The target is the large ribosomal subunit protein mL53 from Neoptera.

Target sequence: MSVPFQGVLKRSGGITAAIAKQLRTLTLKPVNKVSIKFDPFHHKIEQTRYFMHYITAPKVQKTNLACKFKTEVICDRSDPIVTFKLANGDEVIFKSANLSVLEMFKLYNKHITVLAPKETETAPPIVTKSVKKTTGTKSQPKKK

Starting binder sequence: GLHVYMVYLIKKGNSLIVFFKYDKKYISDSDLEDIKKEAKKYFIKKYGVKSVDVIFRPLDDDQ

The two are predicted to dock like this:
């Protein structure tokens, strides 16, 4: 944890507003599982706790109710880790002791939210294919 | 303290992309090349992947 300078102060709407801006576009649709491994007594746990607070909020969870959340509490003072297992088989892993909460949401939107289908949302979800998900669930069609 | 540190990574099948931040005041381009070589060896073994890309971002990149 080296913060080479602390004196940069942005007067543009504050950090809370910046986080809210990122959360407005954030979706869990590309994510099958969010795993957070952390030691509550880790000296740099603060940003991870903020991240957990925002990512578990009901408005975020509503974007994908099938997304599983797992938290693992460790006792060995290891650095916290946030892992996203994506529907396309990829994994994104944050070293959250080294990132601010705002940085984590920006990175999430940059790498994960862009994988979500554009909101052509009107397609009824009642298509019957959900009963027959042998191999089709891996082959996510490219959505334009 | 640490003038180079990992911030996140992305695993794509047999490939891994690893992202580091560094302080330009203390870390030269030749240092980054050395760190890149060591990081590739480390992550190939740790994650069992075939290739690793290493990306460095200077700490002042958010200005």
């Amino acid at each position: 944890m080296s913060v080479p300078f602390q004196g940069v102060l942005k007067r543009s709407g504050g950090i809370t507003a910046a986080i809210a801006k990122q959360l407005r576009t954030l979706t869990l649709k590309p994510v099958n599982k969010v795993s957070i491994k952390f030691d509550p007594f880790h000296h740099k746990i603060e940003q991870t706790r903020y991240f957990m607070h925002y990512i578990t909020a009901p408005k975020v969870q509503k974007t994908n109710l099938a997304c599983k959340f797992k938290t693992e509490v460790i006792c060995d003072r290891s650095d916290p880790i946030v892992t996203f297992k994506l529907a396309n088989g990829d994994e994104v892993i944050f070293k959250s002791a080294n990132l601010s909460v705002l940085e984590m949401f920006k990175l999430y939107n940059k790498h994960i939210t862009v994988l979500a289908p554009k909101e052509t949302e009107t397609a009824p979800p009642i298509v019957t294919k959900s009963v027959k998900k042998t191999t089709g669930t891996k082959s996510q069609p490219k959505k334009k | 303290g640490l003038h180079v540190y990992m911030v996140y990574l992305i695993k794509k099948g047999n490939s891994l992309i690893v992202f580091f931040k560094y302080d330009k005041k203390y870390i030269s381009d030749s240092d980054l090349e050395d760190i890149k070589k060591e990081a590739k060896k480390y992550f190939i073994k740790k994650y069992g992947v075939k290739s690793v890309d290493v990306i460095f971002r200077p700490l002042d990149d958010d200005q």

All structures and outcomes described here are computed, with each effect reflecting how a predicted interface is rated rather than any measurement.

The first mutant combines L2H, I10R, K11Y and K21H, and ranks far worse than the starting design. In the original binder, Ile10 packs against target Val92 and His111, Lys11 forms a backbone hydrogen bond with target Glu91, and Lys21 makes a salt bridge to target Glu103. All are lost as the binder takes a different pose, with His2 hydrogen-bonding to target Glu103 and His21 resting on target Asn98 and Leu99. Arginine may suit the greasy site around Val92 poorly, but the mutations cannot be separated.

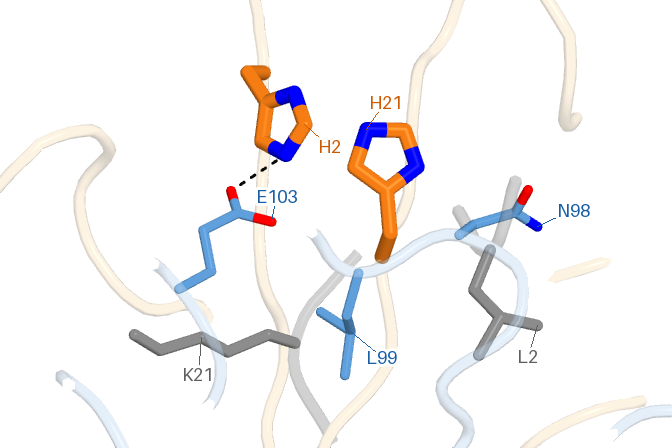
K21H and L2H near target Asn98, Leu99 and Glu103, with the old binder laid onto the new pose, old side chains in gray, new ones in orange and target residues in blue. Only one of the repeated predictions is pictured each time, with dashes for its possible hydrogen bonds; some don't hold up in repeat predictions, and the text doesn't count them.

L9M is predicted to be harmless. Leu9, in the binder's first strand, pairs its backbone with target Ile93 and packs against that residue, and methionine does both, so another flexible hydrophobic side chain appears to serve. Binder Val7 loses contact with target Asn98 at no evident cost. The starting design remains the running best.

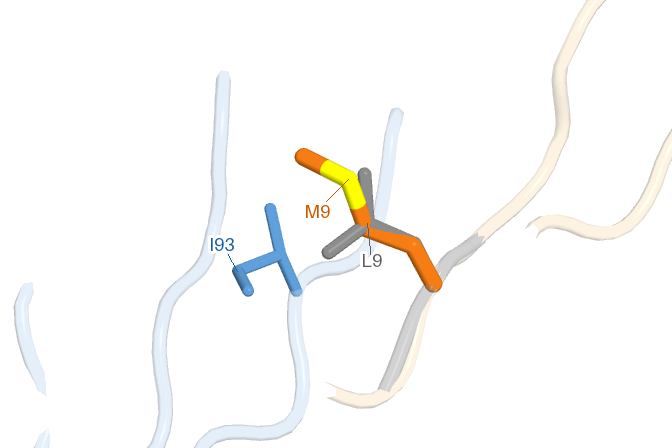
L9M beside target Ile93.

With L9D, K11Q, F19M and K21Q together, the modelled interaction gets far weaker, and the binder can no longer be placed with confidence. Aspartate puts a charge where Leu9 covered target Ile93, while glutamine at binder position 21 cannot form a salt bridge with target Glu103. Either could matter. The other replaced residues offered less through their side chains: Lys11 bonded through its backbone, and Phe19 only grazed target His111.

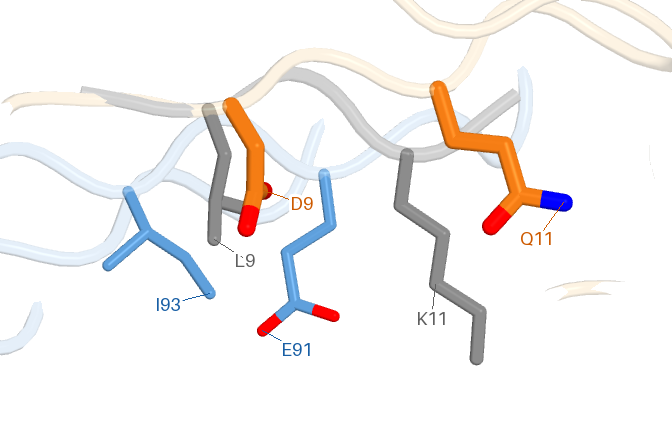
L9D and K11Q with target Glu91 and Ile93.

The mutant carrying I10F, K12E, D23N and Y47R also ranks far worse and yields no reliable pose. Binder Lys12 formed a salt bridge with target Asp90, so glutamate there would plausibly turn attraction into repulsion. Phenylalanine also adds bulk where Ile10 met target Val92 and His111. Binder Asp23 had no lasting contact, and Tyr47, in the helix, only brushed target Ile93.

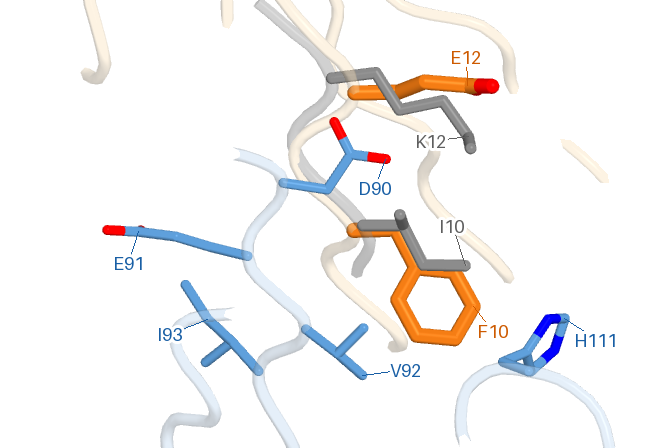
I10F and K12E laid onto the earlier design's pose, near target Asp90, Val92 and His111.

Combining L2R, M6K, Y8R and I10Y is predicted to be very harmful, again leaving the pose uncertain. Binder Tyr8 lay against target Phe94, Leu107 and His111 and hydrogen-bonded to the histidine. Arginine exchanges that ring for a charged chain, probably a poor match for a largely nonpolar patch. Lysine at binder position 6 may also be repelled by target Lys95, on which Met6 packed, although no mutation is isolated.

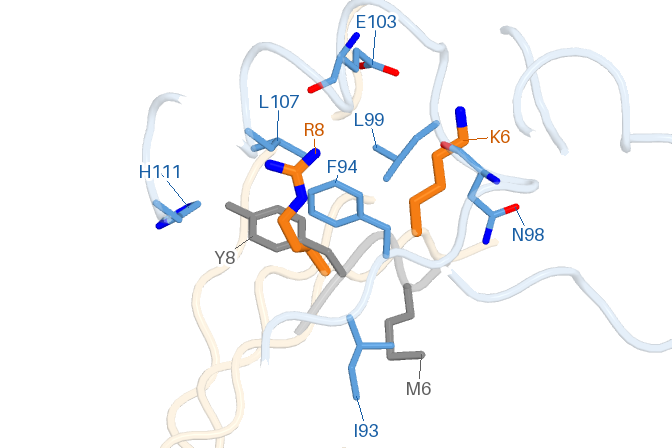
Y8R and M6K laid onto the earlier design's pose, with target Phe94, Asn98, Leu107 and His111.

D23N alone leaves the ranking essentially unchanged. Neither aspartate nor asparagine at this binder loop position holds a steady contact with the target. This suggests that the large loss in the earlier mutant containing D23N came from its other mutations.

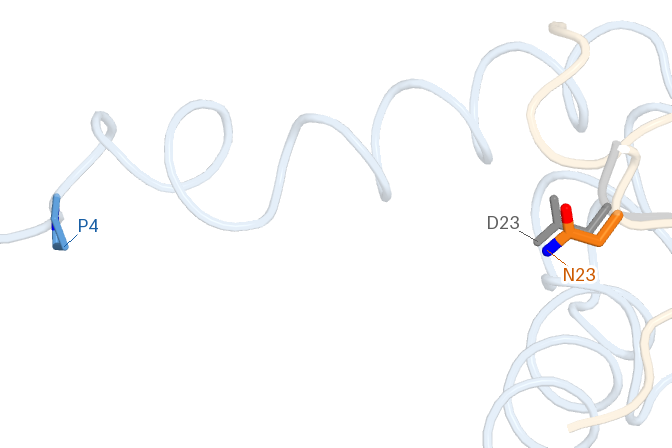
D23N shown with target Pro4.

With V7I, the modelled interaction is about as strong as before. Binder Val7 makes a backbone hydrogen bond with target Lys95 and packs on target Asn98 and Leu99. Isoleucine keeps the bond and the Leu99 contact but lets go of Asn98. Both residues are branched at the beta carbon and suit a strand, which may explain the tolerance.

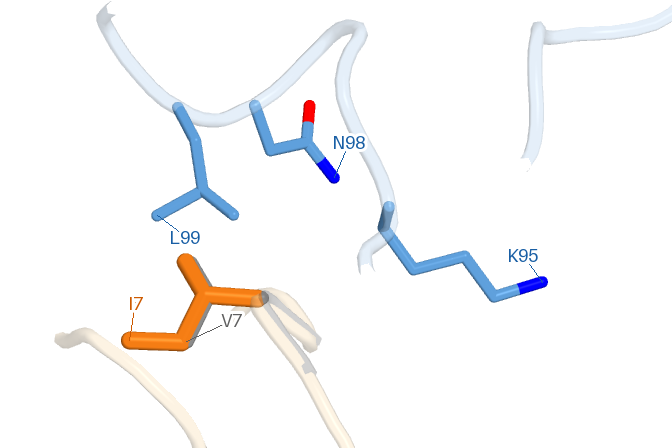
V7I with target Lys95, Asn98 and Leu99.

L59E ranks level with the running best. Position 59 lies in a loop near the binder's C-terminus, and neither leucine nor glutamate engages the target consistently. The added negative charge apparently finds nothing to attract or repel.

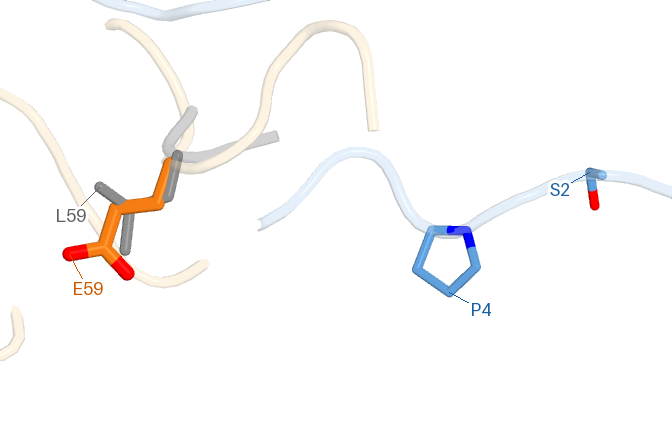
L59E shown with target Ser2 and Pro4.

The mutant with Y8W, I10V, K12R and L59A ranks worse. Binder Trp8 covers the same target residues as tyrosine and also reaches Val92, but the hydrogen bond to target His111 is gone. The shorter Val10 keeps target Val92 and loses His111. Binder Arg12 preserves the salt bridge to target Asp90, and Ala59 stays clear of the interface. A looser hold on His111 is therefore a reasonable explanation.

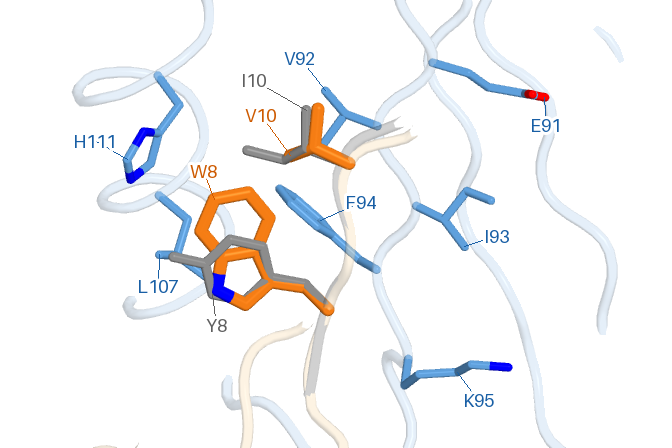
Y8W and I10V with target Val92, Phe94, Leu107 and His111.

L59I has no appreciable predicted effect. Like leucine and glutamate, isoleucine at this binder position makes no persistent target contact, so the site seems indifferent to both shape and charge. The starting design is still the running best.

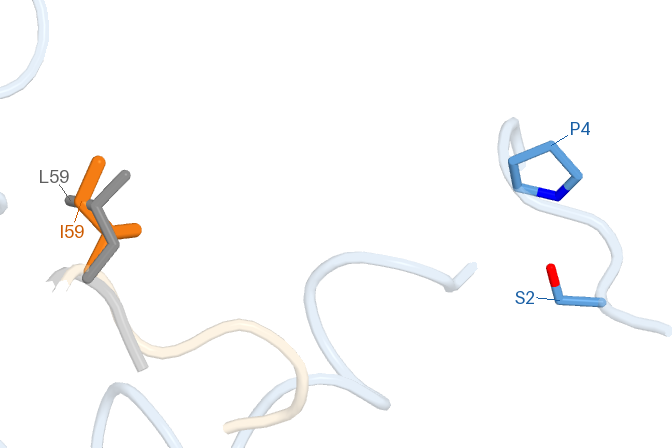
L59I shown with target Ser2 and Pro4.

Together, L2F, Y5A, Y8F and I10L make the modelled interaction much weaker. Binder Phe8 retains the aromatic packing and adds target Val92, but lacks the hydroxyl that bonded to target His111. Leu10 only skims target Glu91 and Val92, where isoleucine packed on Val92 and His111, hinting that shape matters as well as hydrophobicity. Binder Ala5 still touches target Asn98, and position 2 remains disengaged.

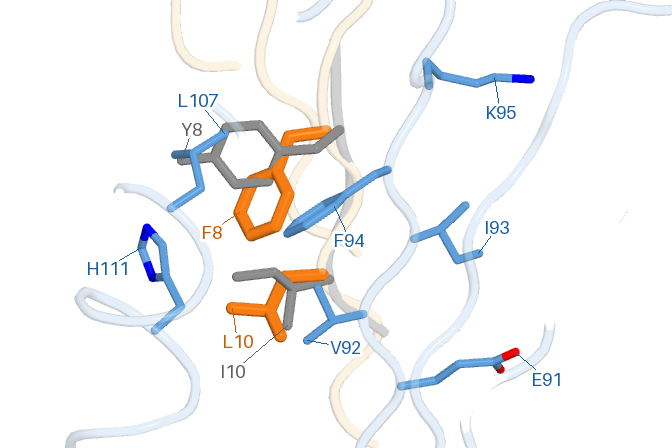
Y8F and I10L with target Glu91, Val92, Phe94, Leu107 and His111.

F19R on its own is predicted to be highly harmful. Phe19, in the binder's second strand, makes only marginal contact with target His111, but arginine brings a positive charge close to target Lys110. The salt bridge between binder Lys12 and target Asp90 also disappears. Repulsion probably unsettles the interface, showing how a peripheral position can still be costly to change.

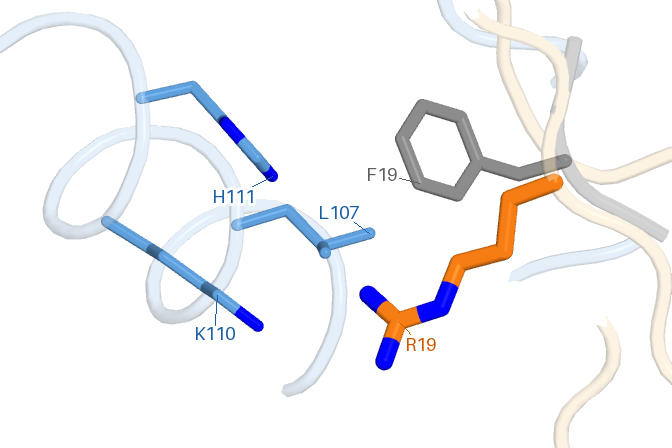
F19R with target Leu107, Lys110 and His111.

Q63L ranks better and becomes the running best. Glutamine at the binder's C-terminus had no stable contact, whereas leucine packs on target Leu107 and its backbone hydrogen-bonds to target Lys110. A nonpolar side chain seems to anchor the chain end on this target helix, extending the hydrophobic contact made by binder Tyr8. The gain comes despite binder Val7 losing target Asn98.

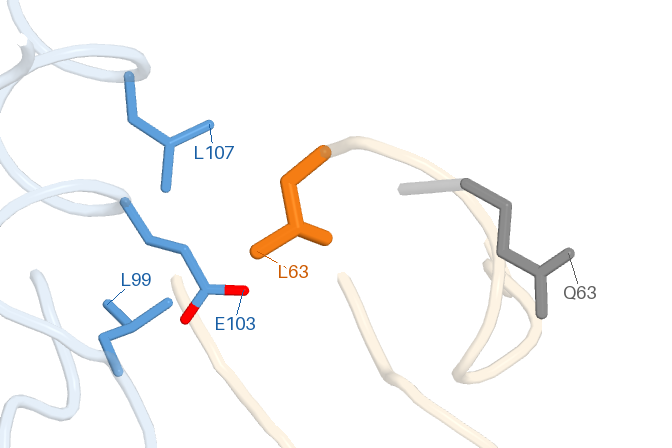
Q63L with the old binder laid onto the new pose, alongside target Leu99, Glu103 and Leu107.

Adding L2P, Y5P, M6P and K12R to this design weakens the modelled interaction. The mutated binder residues keep their contacts: Pro5 and Pro6 with target Asn98, Pro6 with target Lys95, and Arg12 with target Asp90. Binder Val7 and Leu9 even gain packing, on target Asn98 and Lys95 respectively, though binder Lys46 now approaches the like-charged Lys95. The contacts do not clearly explain the loss. Consecutive prolines, rigid and lacking amide hydrogens, may strain the strand.

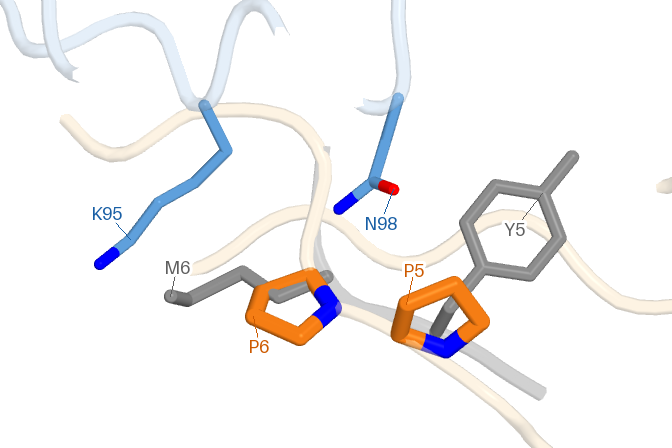
M6P and Y5P with target Lys95 and Asn98.

The mutant with M6Q, L9N, I10F and L63I ranks far below the running best. Binder Asn9 keeps its backbone bond to target Ile93 but no longer packs on it. Ile63 gives up target Leu107 and Lys110 and merely grazes target Lys106, and the salt bridge from binder Lys12 to target Asp90 breaks. Binder Gln6 and Phe10 retain their predecessors' contacts. Lost hydrophobic packing at positions 9 and 63 may contribute, though neither is tested alone.

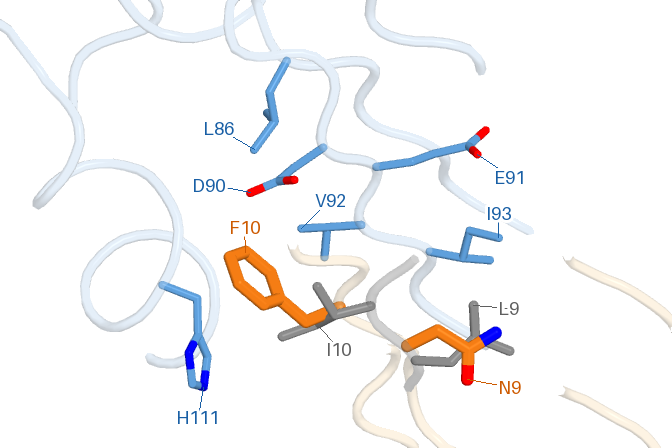
I10F and L9N with target Asp90, Val92, Ile93 and His111.

With Y5N, K12R, K21R and F43Y, the modelled interaction gets stronger, and the mutant becomes the running best. Binder Arg21 keeps the salt bridge to target Glu103 and adds a hydrogen bond to the backbone of target Asn98, as the broad guanidinium group allows. Binder Asn5 and Arg12 preserve the earlier contacts, and Tyr43 makes none. Binder Val7 regains target Asn98, and Tyr47 now packs on target Ile93. Arg21 is a plausible contributor, but the gain belongs to the combination.

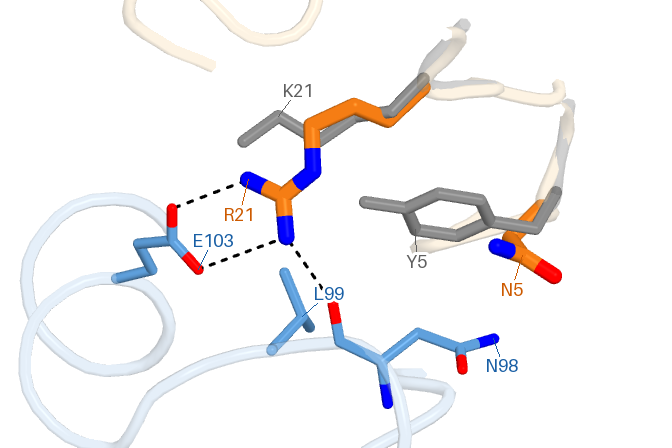
K21R and Y5N with target Asn98, Leu99 and Glu103.

This mutant is the best design overall, ranking better than the start with a confidently predicted interface. It carries Q63L together with Y5N, K12R, K21R and F43Y.

Final binder sequence: GLHVNMVYLIKRGNSLIVFFRYDKKYISDSDLEDIKKEAKKYYIKKYGVKSVDVIFRPLDDDL

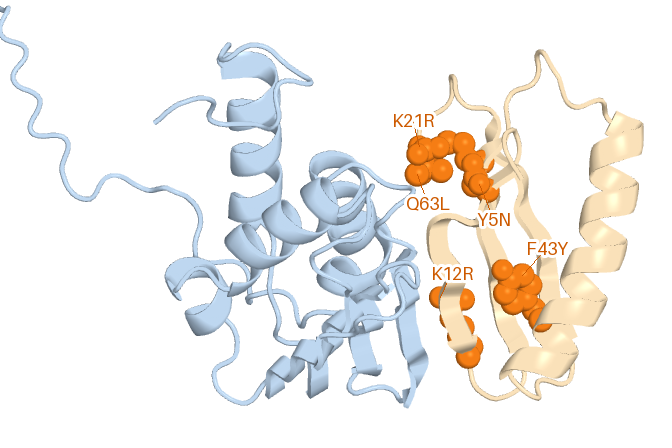
The final complex, with the target in pale blue, the binder in pale orange and side chains that differ from the start as orange spheres.

The predictions favor a binder whose first strand pairs with the target's, through backbone hydrogen bonds from binder positions 7, 9 and 11 to target Lys95, Ile93 and Glu91. Hydrophobic side chains support this pairing: valine or isoleucine at position 7, and leucine or methionine at position 9. Binder Tyr8 suits target Phe94, Leu107 and His111 by offering both a ring and a hydroxyl, while Ile10 fits against target Val92 and His111. Every mutant that replaces either ranks worse, though always with other mutations present.

Around this core, the predictions favor lysine or arginine at binder position 12 for target Asp90, a positive charge at position 21 for target Glu103 (arginine in the best design), and leucine at position 63 for target Leu107. Binder positions 23 and 59 tolerate the changes tried. The clearest thing to avoid is arginine at binder position 19 beside target Lys110, although the final design accommodates binder Arg57 near that same lysine. On the less direct evidence of combined mutations, the predictions also disfavor charged residues at binder positions 8 to 10, asparagine at 9, a negative charge facing target Asp90, and prolines in the pairing strand.